# Substitutions in a nanobody modelled against a Blautia immunoglobulin-like domain

The binder covered a surface of strands and flanking loops on an immunoglobulin-like domain-containing protein from Blautia sp., where aromatic and aliphatic side chains lay among glutamates. It was a 112-residue nanobody, numbered here sequentially rather than by an antibody scheme. All structures and binding outcomes were computed, and none was checked by experiment.

Target sequence: MDLQRKSKHFLPNFPPEFVLNEENWGIILTAENITSTTLTLVCTQSGGEPTGELETGSWFILEKWTQEVGWEEVQYIKEKNDLQWTMETYSIPVEDTVKWEINWTNIYEKLSSGKYRIGKEIMDFRKAGNYDTAIYYAEFGKE

Starting nanobody: EVQLVESGGGLVQAGGSLRLSCVASGITRRTLTMAWYRQPPGNERDWVATIFFGRIDYADSVKGRFTVSRDNAKNTLYLQMNSLEPEDTATYYCWDHHNKIWGQGTLVTVSS

Structure prediction before any mutation:
């Protein structure tokens, strides 16, 4: 069946959501050791089709699942304008696992009970001016 | 929705300097990977520089003359352009790589 026929009148007035542009770099994120203020984010790279060096930085996003709108970013702390992400970059080694300790209290309000996900921006870097990025997520629950 | 608005363009003599700003608005989160591009009159957009947290990459034609910086509290990306040459004449655009959004552009004209 021709996929174009099913979407002929579709006006792509937006780029597709990143679900449609999802890169397949073999990244799986999982969250472990969840406390009231921290978690361990485990990043496993295996397979996929990265074309360069996979990298990330200190940025992350926390979202809470809501019935009405789905994933919604958690509220920032009151002094949100004072916080800056570090300028460090971290390599993600091929066919390996790395772990990062995440403390969200400098960015986000205390998490209530619920279903959450943490997102990380990852770059597939080939050379200056030649790269792609995507956000990968790990889901977790909070009591 | 996220919008990008560039400003700071104008007419400058060769050897001069300008600082461009790109303000991100419509904001639900802090900006991620961002870049500057430029489009010379009658030509395609050329990559100028990219910032990915701590790494900044520059096109060879601007290295040593242009500097990118970011103020995350203001969601603003800057391009400091020094030692401008007539070949730097272009409309300069900022690019939000995650949201796939261009700004409207700001025109820089460098006269001899």
């Amino acid at each position: 069946m021709d996929l174009q026929r099913k979407s002929k009148h579709f006006l792509p007035n937006f780029p597709p959501e990143f679900v449609l542009n999802e890169e397949n770099w073999g990244i799986i994120l999982t969250a472990e050791n969840i406390t009231s203020t921290t978690l361990t984010l485990v990043c496993t790279q295996s397979g996929g089709e990265p074309t360069g060096e996979l990298e990330t930085g200190s940025w992350f996003i926390l979202e809470k699942w809501t019935q009405e709108v789905g994933w919604e970013e958690v509220q920032y702390i009151k002094e949100k304008n004072d916080l800056q992400w570090t300028m460090e970059t971290y390599s993600i080694p091929v066919e390996d696992t790395v772990k990062w300790e995440i403390n969200w209290t400098n960015i986000y309000e205390k998490l209530s009970s619920g279903k959450y996900r943490i997102g990380k921006e990852i770059m597939d870097f080939r050379k200056a001016g030649n790269y792609d990025t995507a956000i990968y997520y790990a889901e977790f629950g909070k009591e | 929705e996220v919008q990008l608005v560039e400003s700071g363009g104008g007419l400058v003599q060769a050897g001069g300097s300008l600082r461009l700003s790109c303000v991100a608005s419509g904001i639900t989160r802090r900006t991620l990977t961002m870049a500057w591009y430029r489009q010379p009159p009658g030509n395609e957009r050329d990559w100028v520089a990219t910032i990915f947290f701590g790494r900044i990459d520059y096109a060879d034609s601007v290295k040593g003359r242009f500097t990118v910086s970011r103020d995350n509290a203001k969601n603003t990306l800057y391009l400091q352009m020094n030692s401008l040459e007539p070949e730097d004449t272009a409309t300069y655009y900022c690019w939000d790589h995650h949201n796939k959004i261009w700004g409207q552009g700001t025109l820089v004209t460098v006269s001899s």

In the starting model, CDR1 lay against the target's W59, I61, Y76 and E121, CDR2 reached across E55, G57, M123, F125 and Y131, and CDR3 met Y131, T133 and I135. Every substitution was made in the binder, on the best design so far.

## F52->Y

F52->Y was predicted to weaken recognition of the target. In CDR2, F52 had rested against the target's E55 and M123, whereas the tyrosine variant could not be placed reliably. The site may have had no room or partner for an added hydroxyl, and phenylalanine was retained.

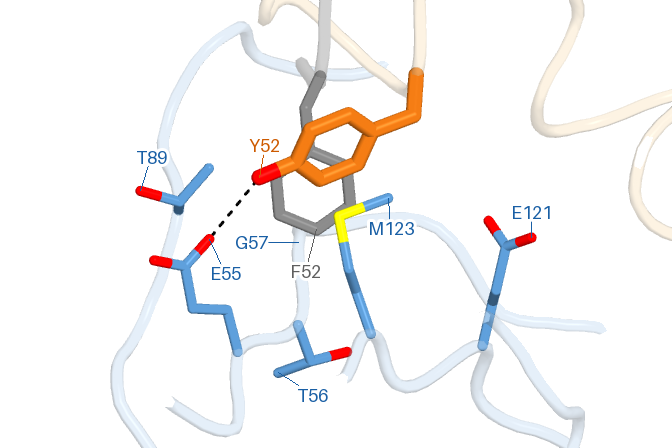
F52->Y near target E55 and M123, with the old side chain gray, the new one orange and target residues blue. These views use one predicted model apiece and draw its polar contacts as dashes; a bond that most other predictions lack is treated as absent in the text.

## H97->Q

Compared with the starting design, H97->Q bound better in the model and was carried forward. Like the histidine, this CDR3 glutamine lay against the target's Y131 and T133, but the hydrogen bond to the T133 backbone was lost. The contacts therefore did not explain the gain.

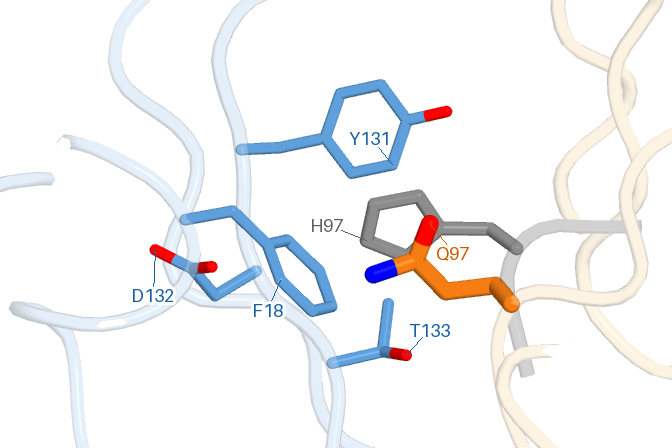
H97->Q beside target Y131 and T133.

## T50->W, F52->W and W95->T

For T50->W, F52->W and W95->T together, the model indicated severely impaired binding. In CDR2, T50 had hydrogen-bonded to the target's Y131 and F52 had touched M123, while W95 in CDR3 had no consistent partner. No dependable pose emerged, and the variant was discarded. The new tryptophans may have crowded the interface, although no single substitution could be blamed.

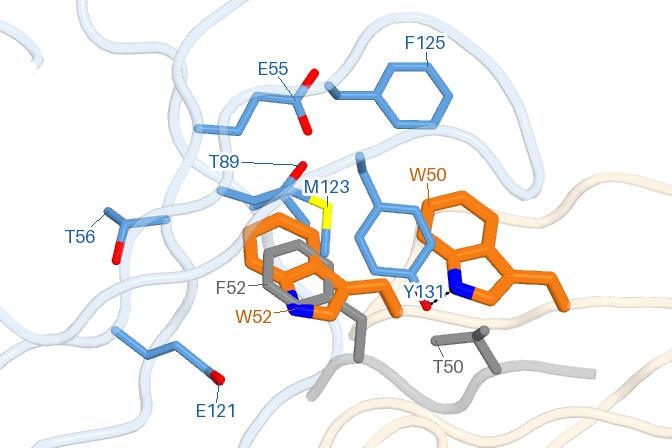
F52->W and T50->W near target M123 and Y131.

## F53->Y

F53->Y brought a large gain in computed affinity and joined Q97 in the best design so far. The CDR2 phenylalanine had lain against the target's T56, G57 and W59. Tyrosine kept these contacts, reached M87 and T89, and hydrogen-bonded to the backbone of G57 and W59. Its hydroxyl probably anchored the ring to polar main-chain atoms that phenylalanine could not engage.

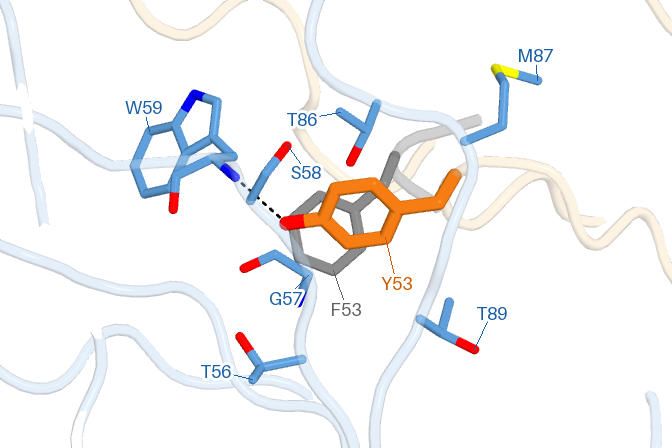
F53->Y among target G57, W59, M87 and T89.

## R55->Y

With R55->Y, predicted binding was greatly weakened, so arginine stayed. This CDR2 residue had formed a salt bridge with the target's E55 while leaning on F125, and the variant had no reliable pose. Tyrosine could offer a nonpolar surface but no positive charge, which suggested that the ion pair mattered.

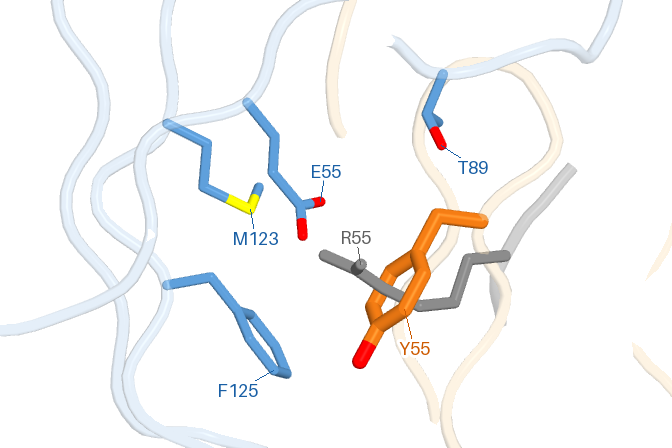
R55->Y near target E55 and F125.

## H98->Y

The H98->Y variant was expected to perform much like the best design so far and was not adopted. In CDR3, histidine had touched the target's I135, and tyrosine also reached W59 as the binder shifted. The larger ring was accommodated, but the added contact brought no evident advantage.

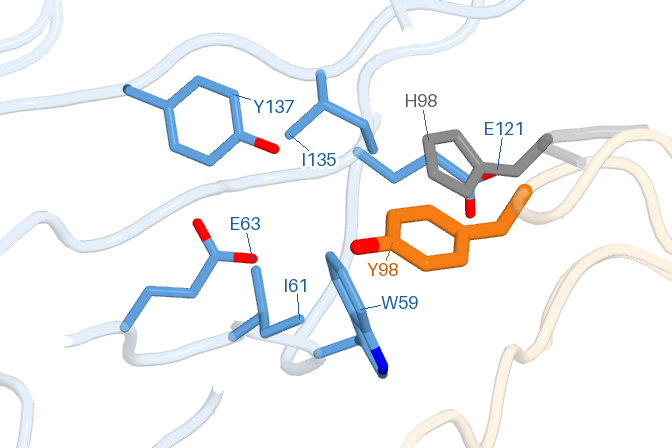
H98->Y beside target W59 and I135.

## R30->E, L32->F and F52->L

Combining R30->E, L32->F and F52->L made predicted recognition deteriorate sharply. In CDR1, R30 had touched the target's L83 and sat near the similarly charged K80, while L32 lay against W59. F52 now contacted E55, T89 and M123. Glutamate might have relieved repulsion from K80, but no credible pose was obtained to show this, and none of the substitutions was kept.

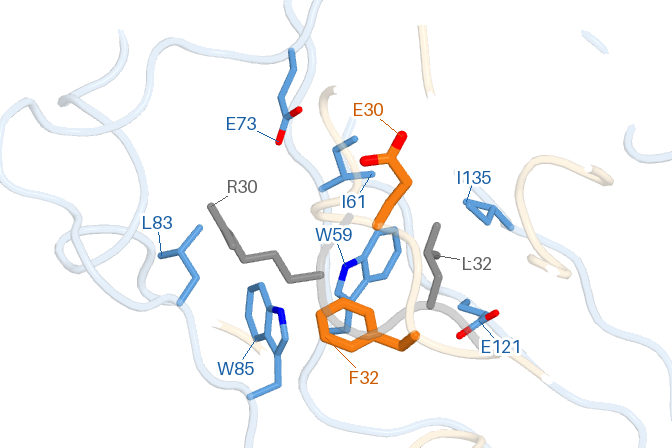
R30->E and L32->F near target L83 and W59, with the variant overlaid on the earlier design's pose.

## F52->L

Relative to the best design so far, F52->L alone bound far worse in the model and was rejected. The phenylalanine's seat on the target's E55, T89 and M123 gave way to an uncertain pose, suggesting that hydrophobicity without a flat ring was insufficient. This substitution could have accounted for the preceding loss, leaving the effects of R30->E and L32->F unresolved.

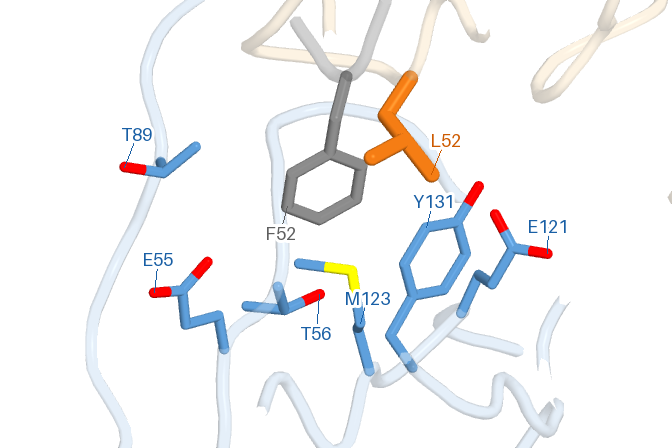
F52->L near target E55, T89 and M123.

## T31->W, F52->Q and G54->F

For T31->W, F52->Q and G54->F, the calculation pointed to heavily impaired binding, and the variant was dropped. T31 in CDR1 had only grazed the target's W59 and E121, and tryptophan found no stable partner. Q52 retained only M123. In CDR2, F54 touched M87 and T89 but lacked the glycine's main-chain hydrogen bond to M87. The binder moved, bringing L32 onto E121 and taking Y53 off T56, M87 and T89. Disruption of CDR2 was a plausible cause, though the substitutions were not separated.

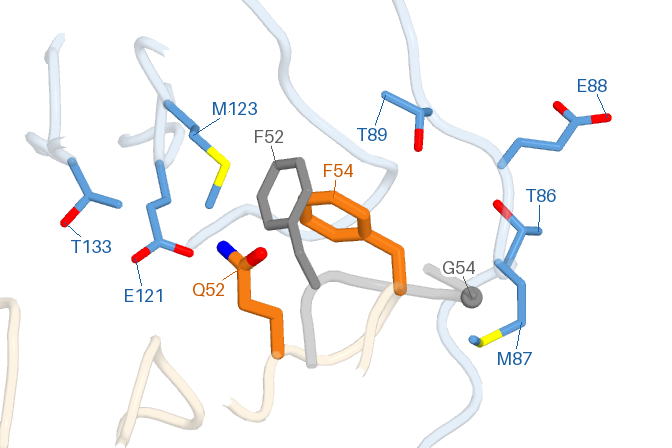
F52->Q and G54->F near target M87, T89 and M123.

## F52->N

F52->N caused a large loss in predicted affinity and was not retained. Instead of resting on the target's E55, T89 and M123, asparagine merely brushed M87, E121, M123 and Y131. The shifted binder gained contacts through L32 and the Y53 backbone, but lost the hydrogen bonds from T50 to Y131 and from Y53 to G57. A small polar side chain apparently could not hold CDR2 in place.

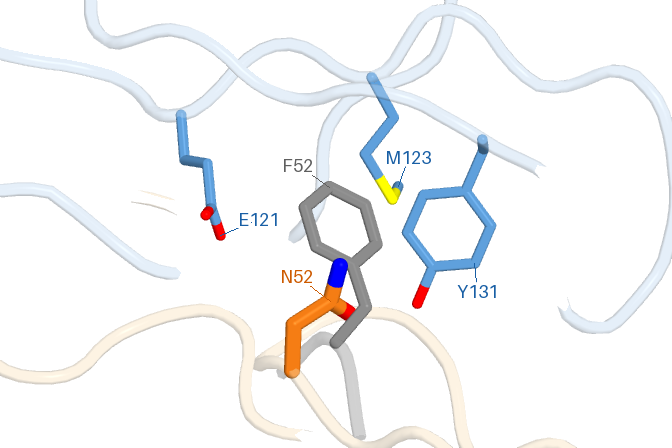
F52->N near target E121, M123 and Y131, with the old binder overlaid on the new pose.

## F52->E

With F52->E, modelled binding was again much weakened, and phenylalanine remained. No trustworthy pose was found. Besides removing the ring from the target's E55, T89 and M123, the substitution would have brought a negative charge near E55 and E121, possibly adding repulsion to the loss of packing.

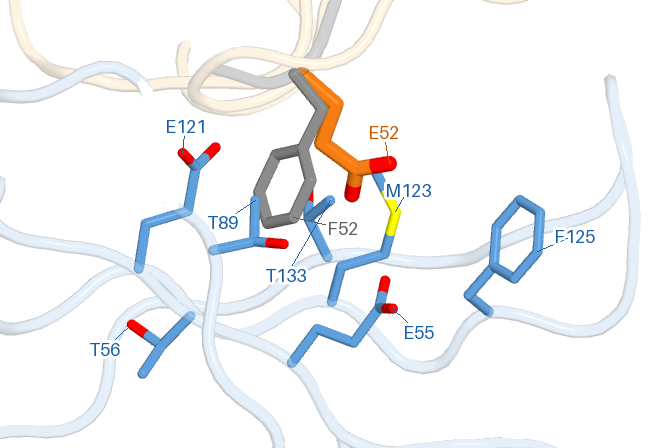
F52->E near target E55, E121 and M123, with the variant overlaid on the earlier design's pose.

## T33->N

The T33->N variant fell far short of the best design so far in predicted binding and was set aside. T33 in CDR1 had hydrogen-bonded to the target's E121 through its side chain and backbone, and asparagine kept only the side-chain interaction. The binder shifted and gained contacts with Y76, L83 and P15, but F52 left E55 and Y53 lost its hold on T56 and its hydrogen bond to G57. The longer side chain may have reached E121 at the expense of CDR2.

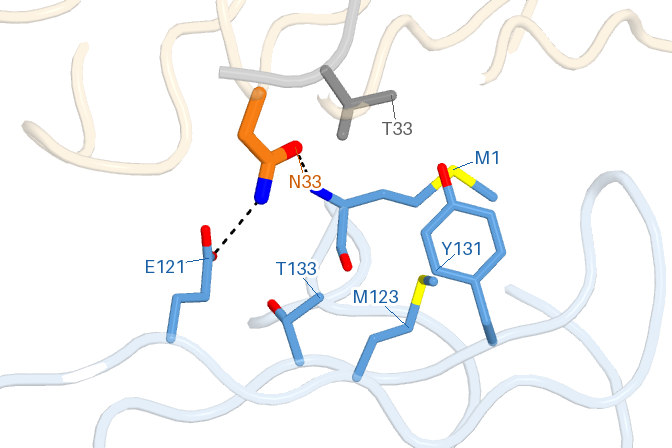
T33->N near target E121 and T133.

## Y53->P

Y53->P was predicted to reduce recognition drastically, so tyrosine was kept. Proline touched only the target's W59, giving up T56, G57, M87, T89 and the hydrogen bonds. In the altered pose, F52 exchanged E55 and T89 for Y131. Proline lacked both the aromatic ring and the hydroxyl, and may also have constrained the loop.

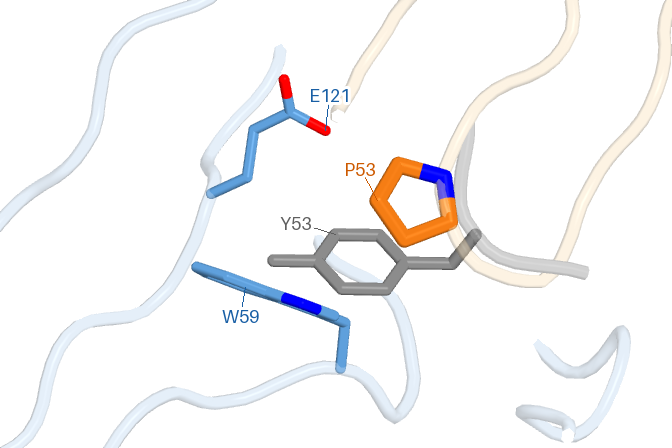
Y53->P near target W59 and E121, with the old binder overlaid on the new pose.

## D57->G

Against the best design so far, D57->G was computed to bind far worse and was discarded. The CDR2 aspartate had touched only the target's A128, yet the variant lacked a reliable pose. That modest contact did not explain so large a loss, although glycine may have loosened the loop.

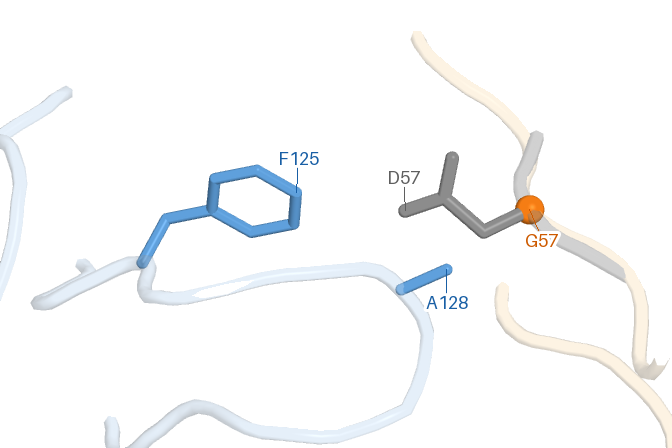
D57->G near target F125 and A128, with the variant overlaid on the earlier design's pose.

## R29->H, T31->L and H98->Y

For R29->H, T31->L and H98->Y together, the model indicated improved binding, and all were kept. In CDR1, R29 had touched the target's I61 and formed a salt bridge with E63, whereas H29 lay against W59. L31 had no lasting contact where threonine had grazed W59 and E121, and Y98 again added W59 to I135. The pose shifted, costing Y53 its T56 contact and its hydrogen bond to G57. Gathering rings around W59 may have helped, but H98->Y alone had made little difference and neither CDR1 substitution was tested separately.

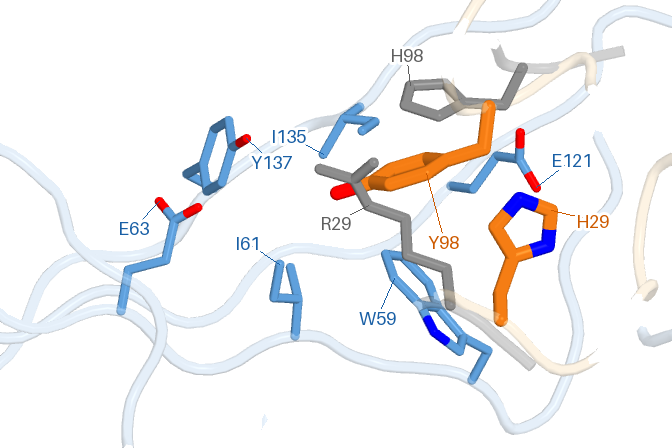
R29->H and H98->Y around target W59, I61 and I135.

## The resulting design

The best design overall carried R29->H, T31->L, F53->Y, H97->Q and H98->Y. It was predicted to bind far better than the starting nanobody, with a confidently modelled interface.

Final nanobody: EVQLVESGGGLVQAGGSLRLSCVASGITHRLLTMAWYRQPPGNERDWVATIFYGRIDYADSVKGRFTVSRDNAKNTLYLQMNSLEPEDTATYYCWDQYNKIWGQGTLVTVSS

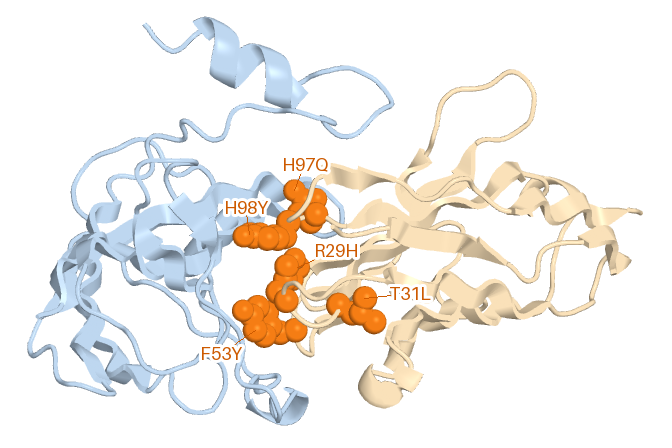
The whole final complex, with the target pale blue, the binder pale orange and side chains that differ from the start as orange spheres.

## What the predictions favored

The predictions favored an interface carried largely by CDR2. Binder position 52 called for phenylalanine over the target's E55, T89 and M123, since every variant replacing it fared worse. Position 53 favored tyrosine, packed among G57, W59, M87 and T89 and hydrogen-bonded to the W59 backbone. Arginine at 55 suited the target's E55, threonine at 33 suited E121, and aspartate at 57 was preferred to glycine. Glutamine at 97 was favored over histidine and, in the final model, hydrogen-bonded to T133.

The evidence was less direct for keeping the binder's T50 against Y131 and G54 against M87, and for surrounding W59 with H29, L32 and Y98, because it came from combined substitutions. The changes to avoid were those that altered the ring at 52, removed the ring at 53 or the charge at 55, or gained peripheral contacts while displacing CDR2.